Target, a DUF86 domain-containing protein from Bryobacterales: MKSQRAYVEHVIECIRRIQEDSASGRDAVFASRTLRDAIVRNLQVLCESTQRIAEPHKQRHPELDWSLIAGMRNVLVHDYFEVDFETVWLVVTRDLPALEKAMRAILAVLDQPR

Starting antibody Fv: VH: QVQLQESGPGLVKPSETLSLTCTVSGFSVGDAFWHWVRQAPGKGLEWLGVISNDVHTYYNTPFTSRLTISVDTSKNQFSLKLSSVTAADTAVYYCAREGGYYFDHWGQGTLVTVSS VL: EIVLTQSPDFQSVTPKEKVTITCRASQSIMRVLHWYQQKPDQSPKLLIKHASTLESGIPSRFSGSGSGTDFTLTINSLEAEDAATYYCQQYLGEPATFGQGTKLEIK

Predicted structure:
């Protein structure tokens, strides 16, 4: 069983990888199955890791739609043929920055002395 | 439903340690962030510190050398110890549950007097 | 630390009137500002969270507004039971701090 710190750090790392893979811009990403598959893969792992974060941390971050994140994880795992990449791209460009900010705030709490 | 109750000695001698316990019922102490806040007679509210669900703490600057907040999950309690007390530490002490940077449940408060 | 300054310190008020209490932060706290009511010999009671969201069970005559540095608690049509001391509280980061309080009394 990984620690809360490990899950939070893993989400941050997934975001970093997605940002790298999306840095070439929309046209390049939509033209590349390799980049699209990498982004979807890291989103799946990211969603799984966020589900392991304890509720009190999530309660501090109501700016995030935690039920939306959980729902996306289910679609990406079970119904991936129904997820179009336009929706994925919207998540990547509009939602991930707020998630990263929240993850770093949680990490700061976990860095405090025990 | 969720209830918090402070307990501990109401009189503490100067230079000794003030020790309080907050007993939580109707909610697991492992599922929230918990705070101590105090109020000197006739004065405003002063935040003392927090303990997270993962037992990480942060203490207000004037108290960093004297304050310890801890949790006992087996008794569903969290506690405050304040060492080297003076008359300036006389106050009503409150425990509180955090809902998301705000305090949605408070104990009834317990007066602690520091006197010889 | 972030200092919260309430105004006024004290106000004598008439039932049914509109009452406004202000809270000013020494730096921007965005919307991380909460309001509490404290009656004599009682613990504080949460009224409003995140500047404007009414806590469950609190009468709709209470409302909050503001963002950044300037915040307002409003009581529309004051009731006698609203006589109390009111505190604003911020928690942008540690330490959390409270305003000095505003005491309302009934004329």
């Amino acid at each position: 069983m990984k620690s809360q710190r490990a899950y939070v750090e893993h989400v941050i790392e997934c975001i970093r990888r997605i940002q790298e893979d999306s840095a070439s811009g929309r046209d390049a990403v939509f033209a590349s199955r390799t980049l699209r598959d990498a982004i979807v893969r890291n989103l799946q792992v990211l969603c799984e890791s966020t589900q392991r974060i304890a509720e009190p941390h999530k309660q501090r971050h109501p700016e995030l739609d935690w039920s939306l994140i959980a729902g996306m994880r289910n679609v990406l795992v079970h119904d991936y043929f129904e997820v179009d990449f336009e929706t994925v791209w919207l998540v990547v460009t509009r939602d991930l920055p707020a998630l990263e900010k929240a993850m770093r705030a949680i990490l700061a709490v976990l860095d405090q002395p025990r | 439903q969720v209830q918090l109750q402070e307990s501990g000695p109401g009189l503490v001698k100067p230079s000794e340690t003030l020790s309080l316990t907050c007993t939580v019922s109707g909610f697991s102490v492992g599922d929230a962030f918990w705070h101590w806040v105090r109020q000197a007679p006739g004065k405003g509210l002063e935040w003392l510190g927090v303990i997270s669900n993962d037992v990480h703490t942060y203490y207000n600057t004037p108290f960093t050398s004297r304050l310890t907040i801890s949790v006992d999950t087996s008794k569903n309690q969290f506690s405050l110890k304040l060492s080297s007390v003076t008359a300036a530490d006389t106050a009503v002490y409150y425990c509180a549950r955090e809902g998301g940077y705000y305090f949605d449940h408070w104990g009834q408060g317990t007066l602690v007097t520091v006197s010889s | 630390e972030i200092v919260l300054t309430q105004s006024p310190d004290f106000q004598s008020v008439t039932p049914k009137e509109k009452v406004t209490i202000t809270c000013r932060a020494s730096q921007s706290i965005m919307r991380v500002l909460h309001w509490y009511q404290q009656k004599p010999d009682q613990s504080p009671k949460l009224l409003i969270k995140h500047a404007s969201t009414l806590e469950s069970g609190i009468p709709s005559r209470f409302s909050g507004s503001g963002s950044g540095t300037d915040f307002t608690l409003t009581i529309n049509s004051l009731e006698a039971e609203d006589a109390a001391t009111y505190y604003c509280q911020q928690y942008l980061g540690e330490p959390a701090t409270f305003g000095q309080g505003t005491k309302l009394e009934i004329k």

HC and LC denote the binder's heavy and light chains, each numbered sequentially. All structures and outcomes here are computed, not measured, and real binding may differ.

The site combines the target's helical residues Pro56, His57, Gln59, Arg60, Val109 and Leu110 with its tail, Gln112 to Arg114. HC Phe33 lies against the helices, CDR-H2 reaches along the tail, and CDR-H3 and CDR-L3 meet at target Arg60.

## Design 1: HC E98D

What happens when this CDR-H3 acid is shortened by one carbon?

Result: The substitution is predicted to be damaging. HC Glu98 forms a salt bridge with target Arg60, and with aspartate the complex cannot be modelled reliably. The charge is unchanged, so reach probably matters.

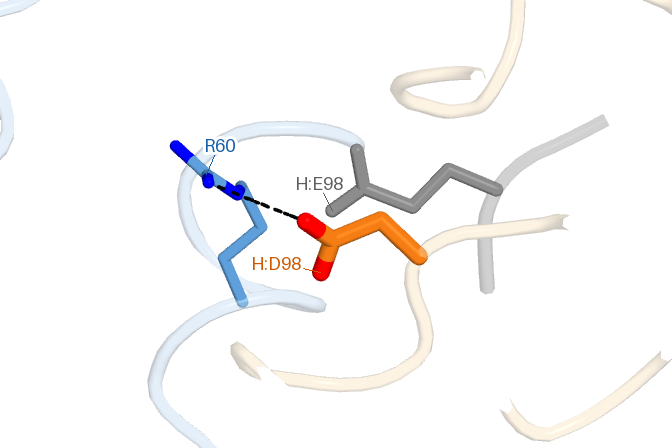
HC E98D beside target Arg60, with the old side chain gray, the new one orange and the target blue. Only one of the repeated predictions is pictured each time, with dashes for its possible hydrogen bonds; some don't hold up in repeat predictions, and the text doesn't count them.

## Design 2: HC H56S

How does a small serine fare in place of this CDR-H2 histidine?

Result: It is far inferior by the score. HC His56 rests against target Leu110, Gln112 and Arg114 and hydrogen-bonds to the backbone of the first two. Serine leaves the binding geometry uncertain, probably being too small to do both jobs.

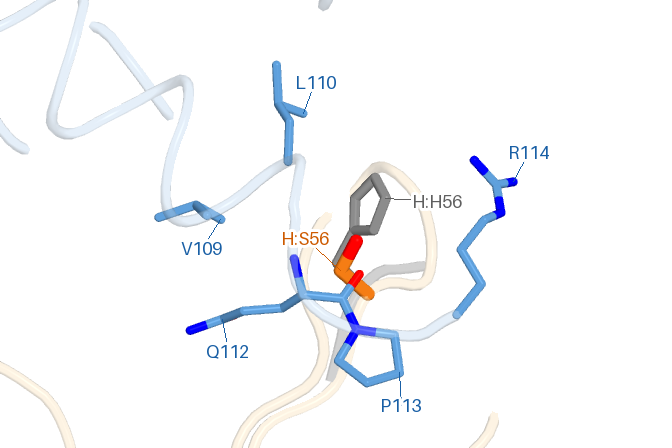
HC H56S overlaid on the working design's pose, near target Leu110, Gln112 and Arg114.

## Design 3: LC P95S

What follows from exchanging a CDR-L3 proline for serine?

Result: The change is computed to be favorable and enters the working design. Neither residue keeps a steady hold on the target, so contacts do not explain the gain.

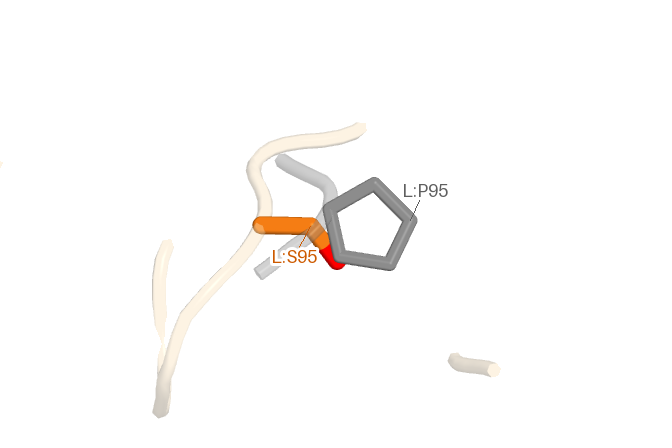
LC P95S, with no target residue near enough to show.

## Design 4: HC F33W

What does a larger aromatic ring do in CDR-H1?

Result: Tryptophan is expected to reduce affinity sharply. HC Phe33 nestles among target Pro56, His57, Arg60 and Val109, whereas the variant has no dependable placement. The extra bulk may not fit between these helical residues.

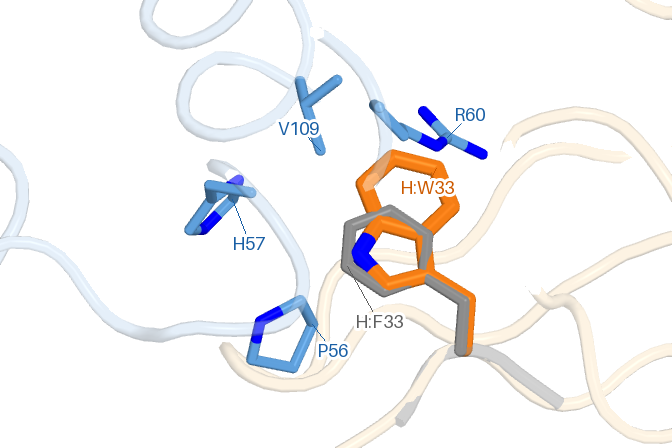
HC F33W overlaid on the working design's pose, among target Pro56, His57, Arg60 and Val109.

## Design 5: HC Y101A

What if this CDR-H3 tyrosine is trimmed to alanine?

Result: The computed effect is strongly unfavorable. HC Tyr101 lies against target Arg60, and without the ring the complex is poorly defined. A methyl group presumably covers too little of the arginine.

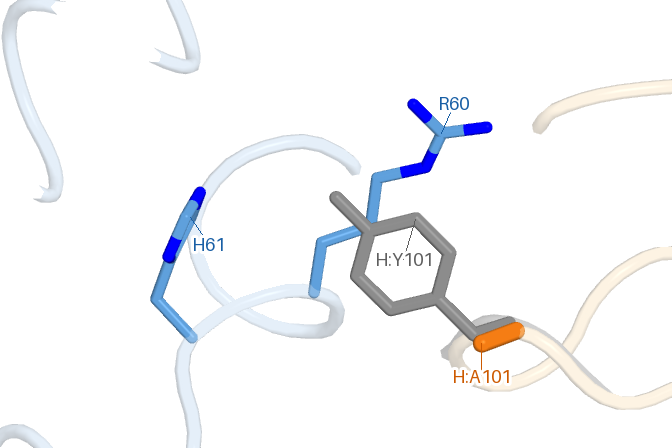
HC Y101A overlaid on the working design's pose, near target Arg60 and His61.

## Design 6: HC H56E

How does an acid compare with the CDR-H2 histidine?

Result: Glutamate is predicted to be very damaging. It could in principle pair with target Arg114, but no convincing arrangement emerges. Together with serine, this suggests that the tail favors histidine's flat ring and its ability to donate hydrogen bonds.

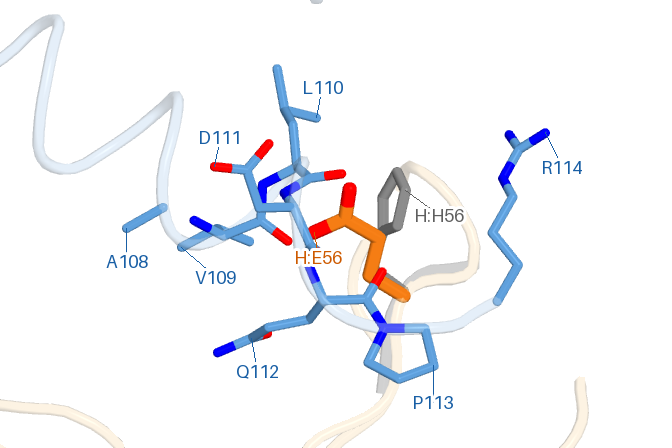
HC H56E overlaid on the working design's pose, beside target Ala108 through Arg114.

## Design 7: HC V55W

What comes of replacing a CDR-H2 valine with tryptophan?

Result: This design is superior by the score and becomes the working design. Both residues only graze target Pro113 and Arg114, and HC Asp54 loses its hydrogen bond to target His57. These changes offer no clear reason for the improvement.

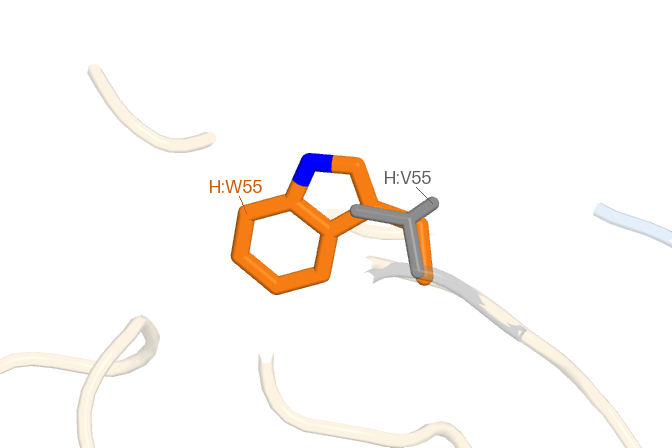
HC V55W, with no target residue within drawing range.

## Design 8: HC D31L

How does the design respond to leucine in place of a CDR-H1 aspartate?

Result: A large drop in affinity is expected. HC Asp31 merely brushes target Pro56, yet the leucine variant cannot be positioned with confidence. So faint a contact does not account for the loss.

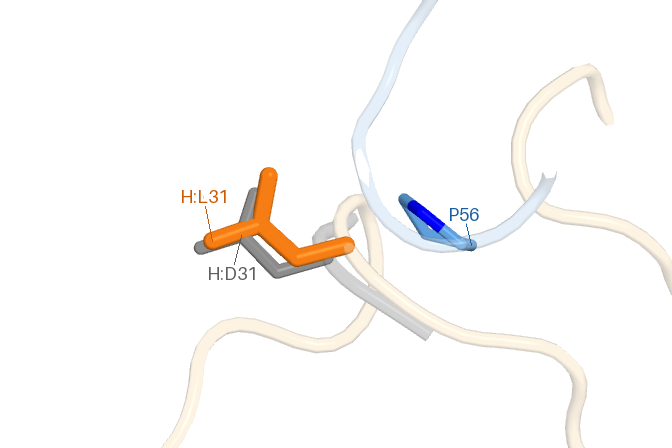
HC D31L overlaid on the working design's pose, near target Pro56.

## Design 9: HC Y101Q

What changes when a flexible amide replaces the CDR-H3 tyrosine?

Result: Glutamine is computed to be unfavorable. It still lies against target Arg60 and adds a hydrogen bond to its backbone, but LC Tyr91 loses its own bond to that arginine. The new bond may not repay the loss of both that interaction and the ring.

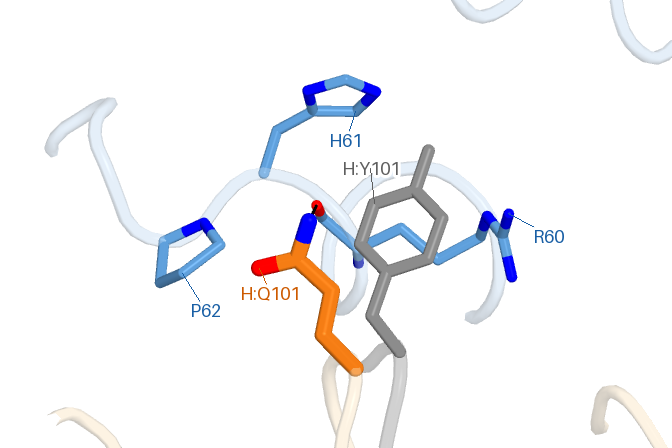
HC Y101Q near target Arg60, His61 and Pro62.

## Design 10: HC N53D

Does it matter if this CDR-H2 amide becomes an acid?

Result: The substitution is predicted to be tolerated, with no clear gain, and is not kept. HC Asp53 sits against target Pro56 as asparagine does, suggesting that shape counts for more than charge here.

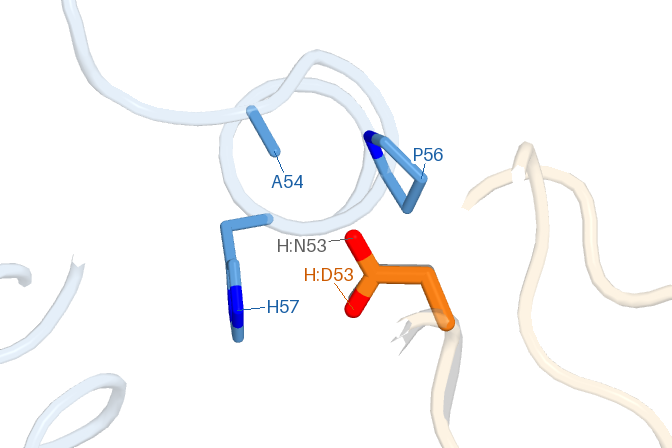
HC N53D near target Ala54, Pro56 and His57.

## Design 11: HC D31F

How does an aromatic ring fare in place of the CDR-H1 aspartate?

Result: Phenylalanine is inferior by the score. Like aspartate, it makes only glancing contact with target Pro56. Since leucine also loses, the position may prefer a polar residue for reasons the contacts do not show.

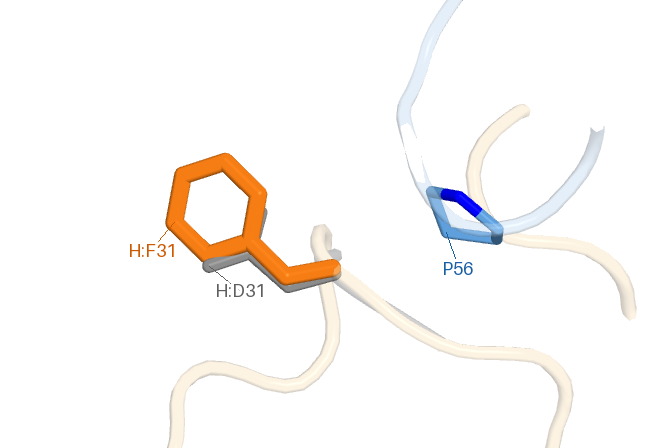
HC D31F beside target Pro56.

## Design 12: HC N53G

What happens when this CDR-H2 side chain is removed?

Result: Glycine is predicted to be highly damaging, and the binder's placement becomes uncertain. Asparagine and aspartate both offer a surface to target Pro56, which glycine cannot match. It may also loosen the loop.

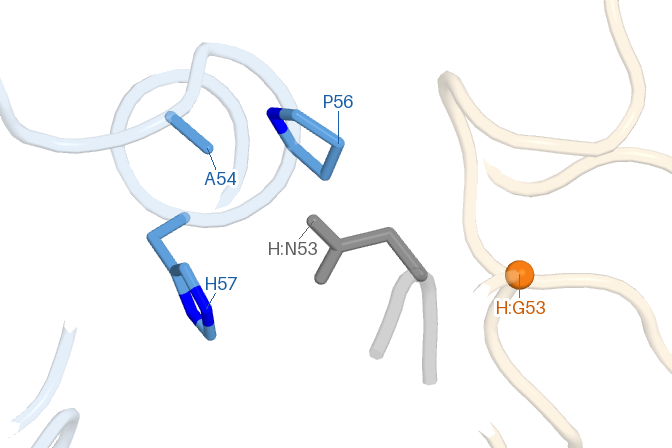
HC N53G near target Ala54, Pro56 and His57.

## Design 13: HC D54Y

What is the effect of trading a CDR-H2 acid for tyrosine?

Result: The trade is expected to reduce affinity greatly. In the working design, HC Asp54 holds target Arg114 through a salt bridge and a backbone hydrogen bond. Tyrosine yields no trustworthy complex, perhaps because it removes the charge while adding bulk.

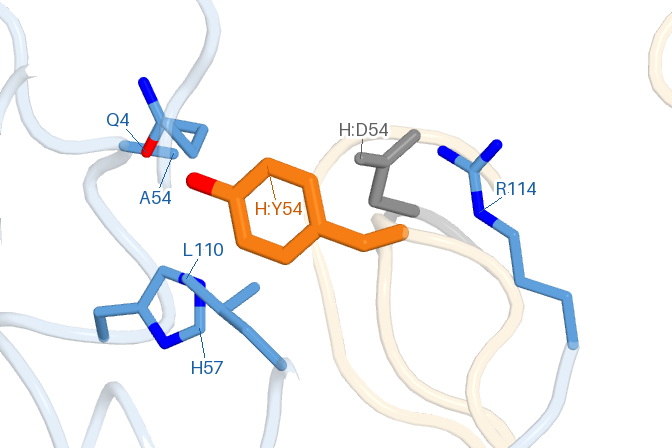
HC D54Y overlaid on the working design's pose, near target His57, Leu110 and Arg114.

## Design 14: HC Y101R

How does arginine compare with the CDR-H3 tyrosine?

Result: Arginine is predicted to be advantageous and joins the working design. Like tyrosine, it presses against target Arg60, although this brings positive charges close together. Flat guanidinium groups can stack, and nearby HC Glu98 may offset the repulsion.

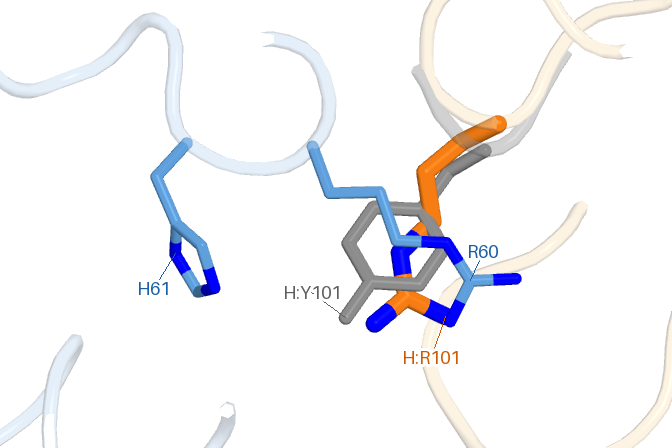
HC Y101R beside target Arg60 and His61.

## Design 15: HC G100Y

What if a CDR-H3 glycine gains an aromatic side chain?

Result: By the score, this design is markedly inferior. HC Gly100 only skims target Gln59 and Arg60, and with tyrosine the modelled complex is unreliable. The loop may lack room for a ring or need glycine's backbone freedom.

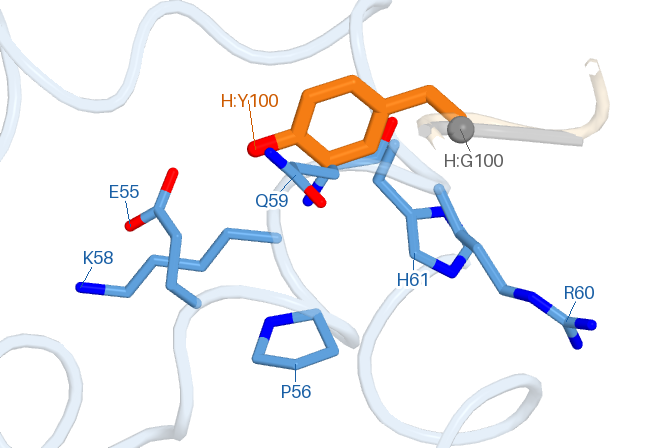
HC G100Y overlaid on the working design's pose, near target Pro56, Gln59 and Arg60.

## The final design

The best design carries LC P95S, HC V55W and HC Y101R. It is far superior to the start by the score, and its interface is predicted with confidence.

Final sequence: VH: QVQLQESGPGLVKPSETLSLTCTVSGFSVGDAFWHWVRQAPGKGLEWLGVISNDWHTYYNTPFTSRLTISVDTSKNQFSLKLSSVTAADTAVYYCAREGGRYFDHWGQGTLVTVSS VL: EIVLTQSPDFQSVTPKEKVTITCRASQSIMRVLHWYQQKPDQSPKLLIKHASTLESGIPSRFSGSGSGTDFTLTINSLEAEDAATYYCQQYLGESATFGQGTKLEIK

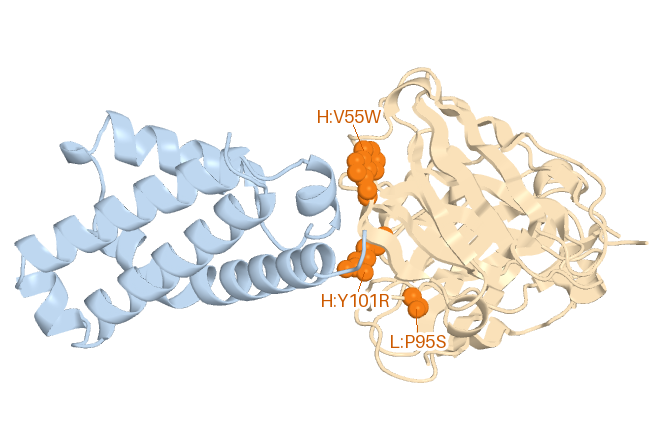
The final complex, with the target pale blue, the binder pale orange and the substituted side chains as orange spheres.

## What this target wants

Around target Arg60, the predictions favor a long acid at HC 98 for the salt bridge, a hydrogen bond from LC Tyr91, and a large side chain with a flat end at HC 101. Arginine does best there, followed by tyrosine. On the helical surface around target Pro56, they favor phenylalanine at HC 33 and a compact asparagine or aspartate at HC 53.

Along the target's tail, they favor aspartate at HC 54 and histidine at HC 56. HC Thr57 bonds to the backbone of target Pro113 and HC Tyr58 rests on target Gln112, though neither is varied here. Serine at LC 95 and tryptophan at HC 55 help with little or no direct contact.

The predictions argue against trimming HC 53, 56, 98 or 101, placing an acid at HC 56, adding aromatic bulk at HC 33, 54 or 100, and making HC 31 hydrophobic.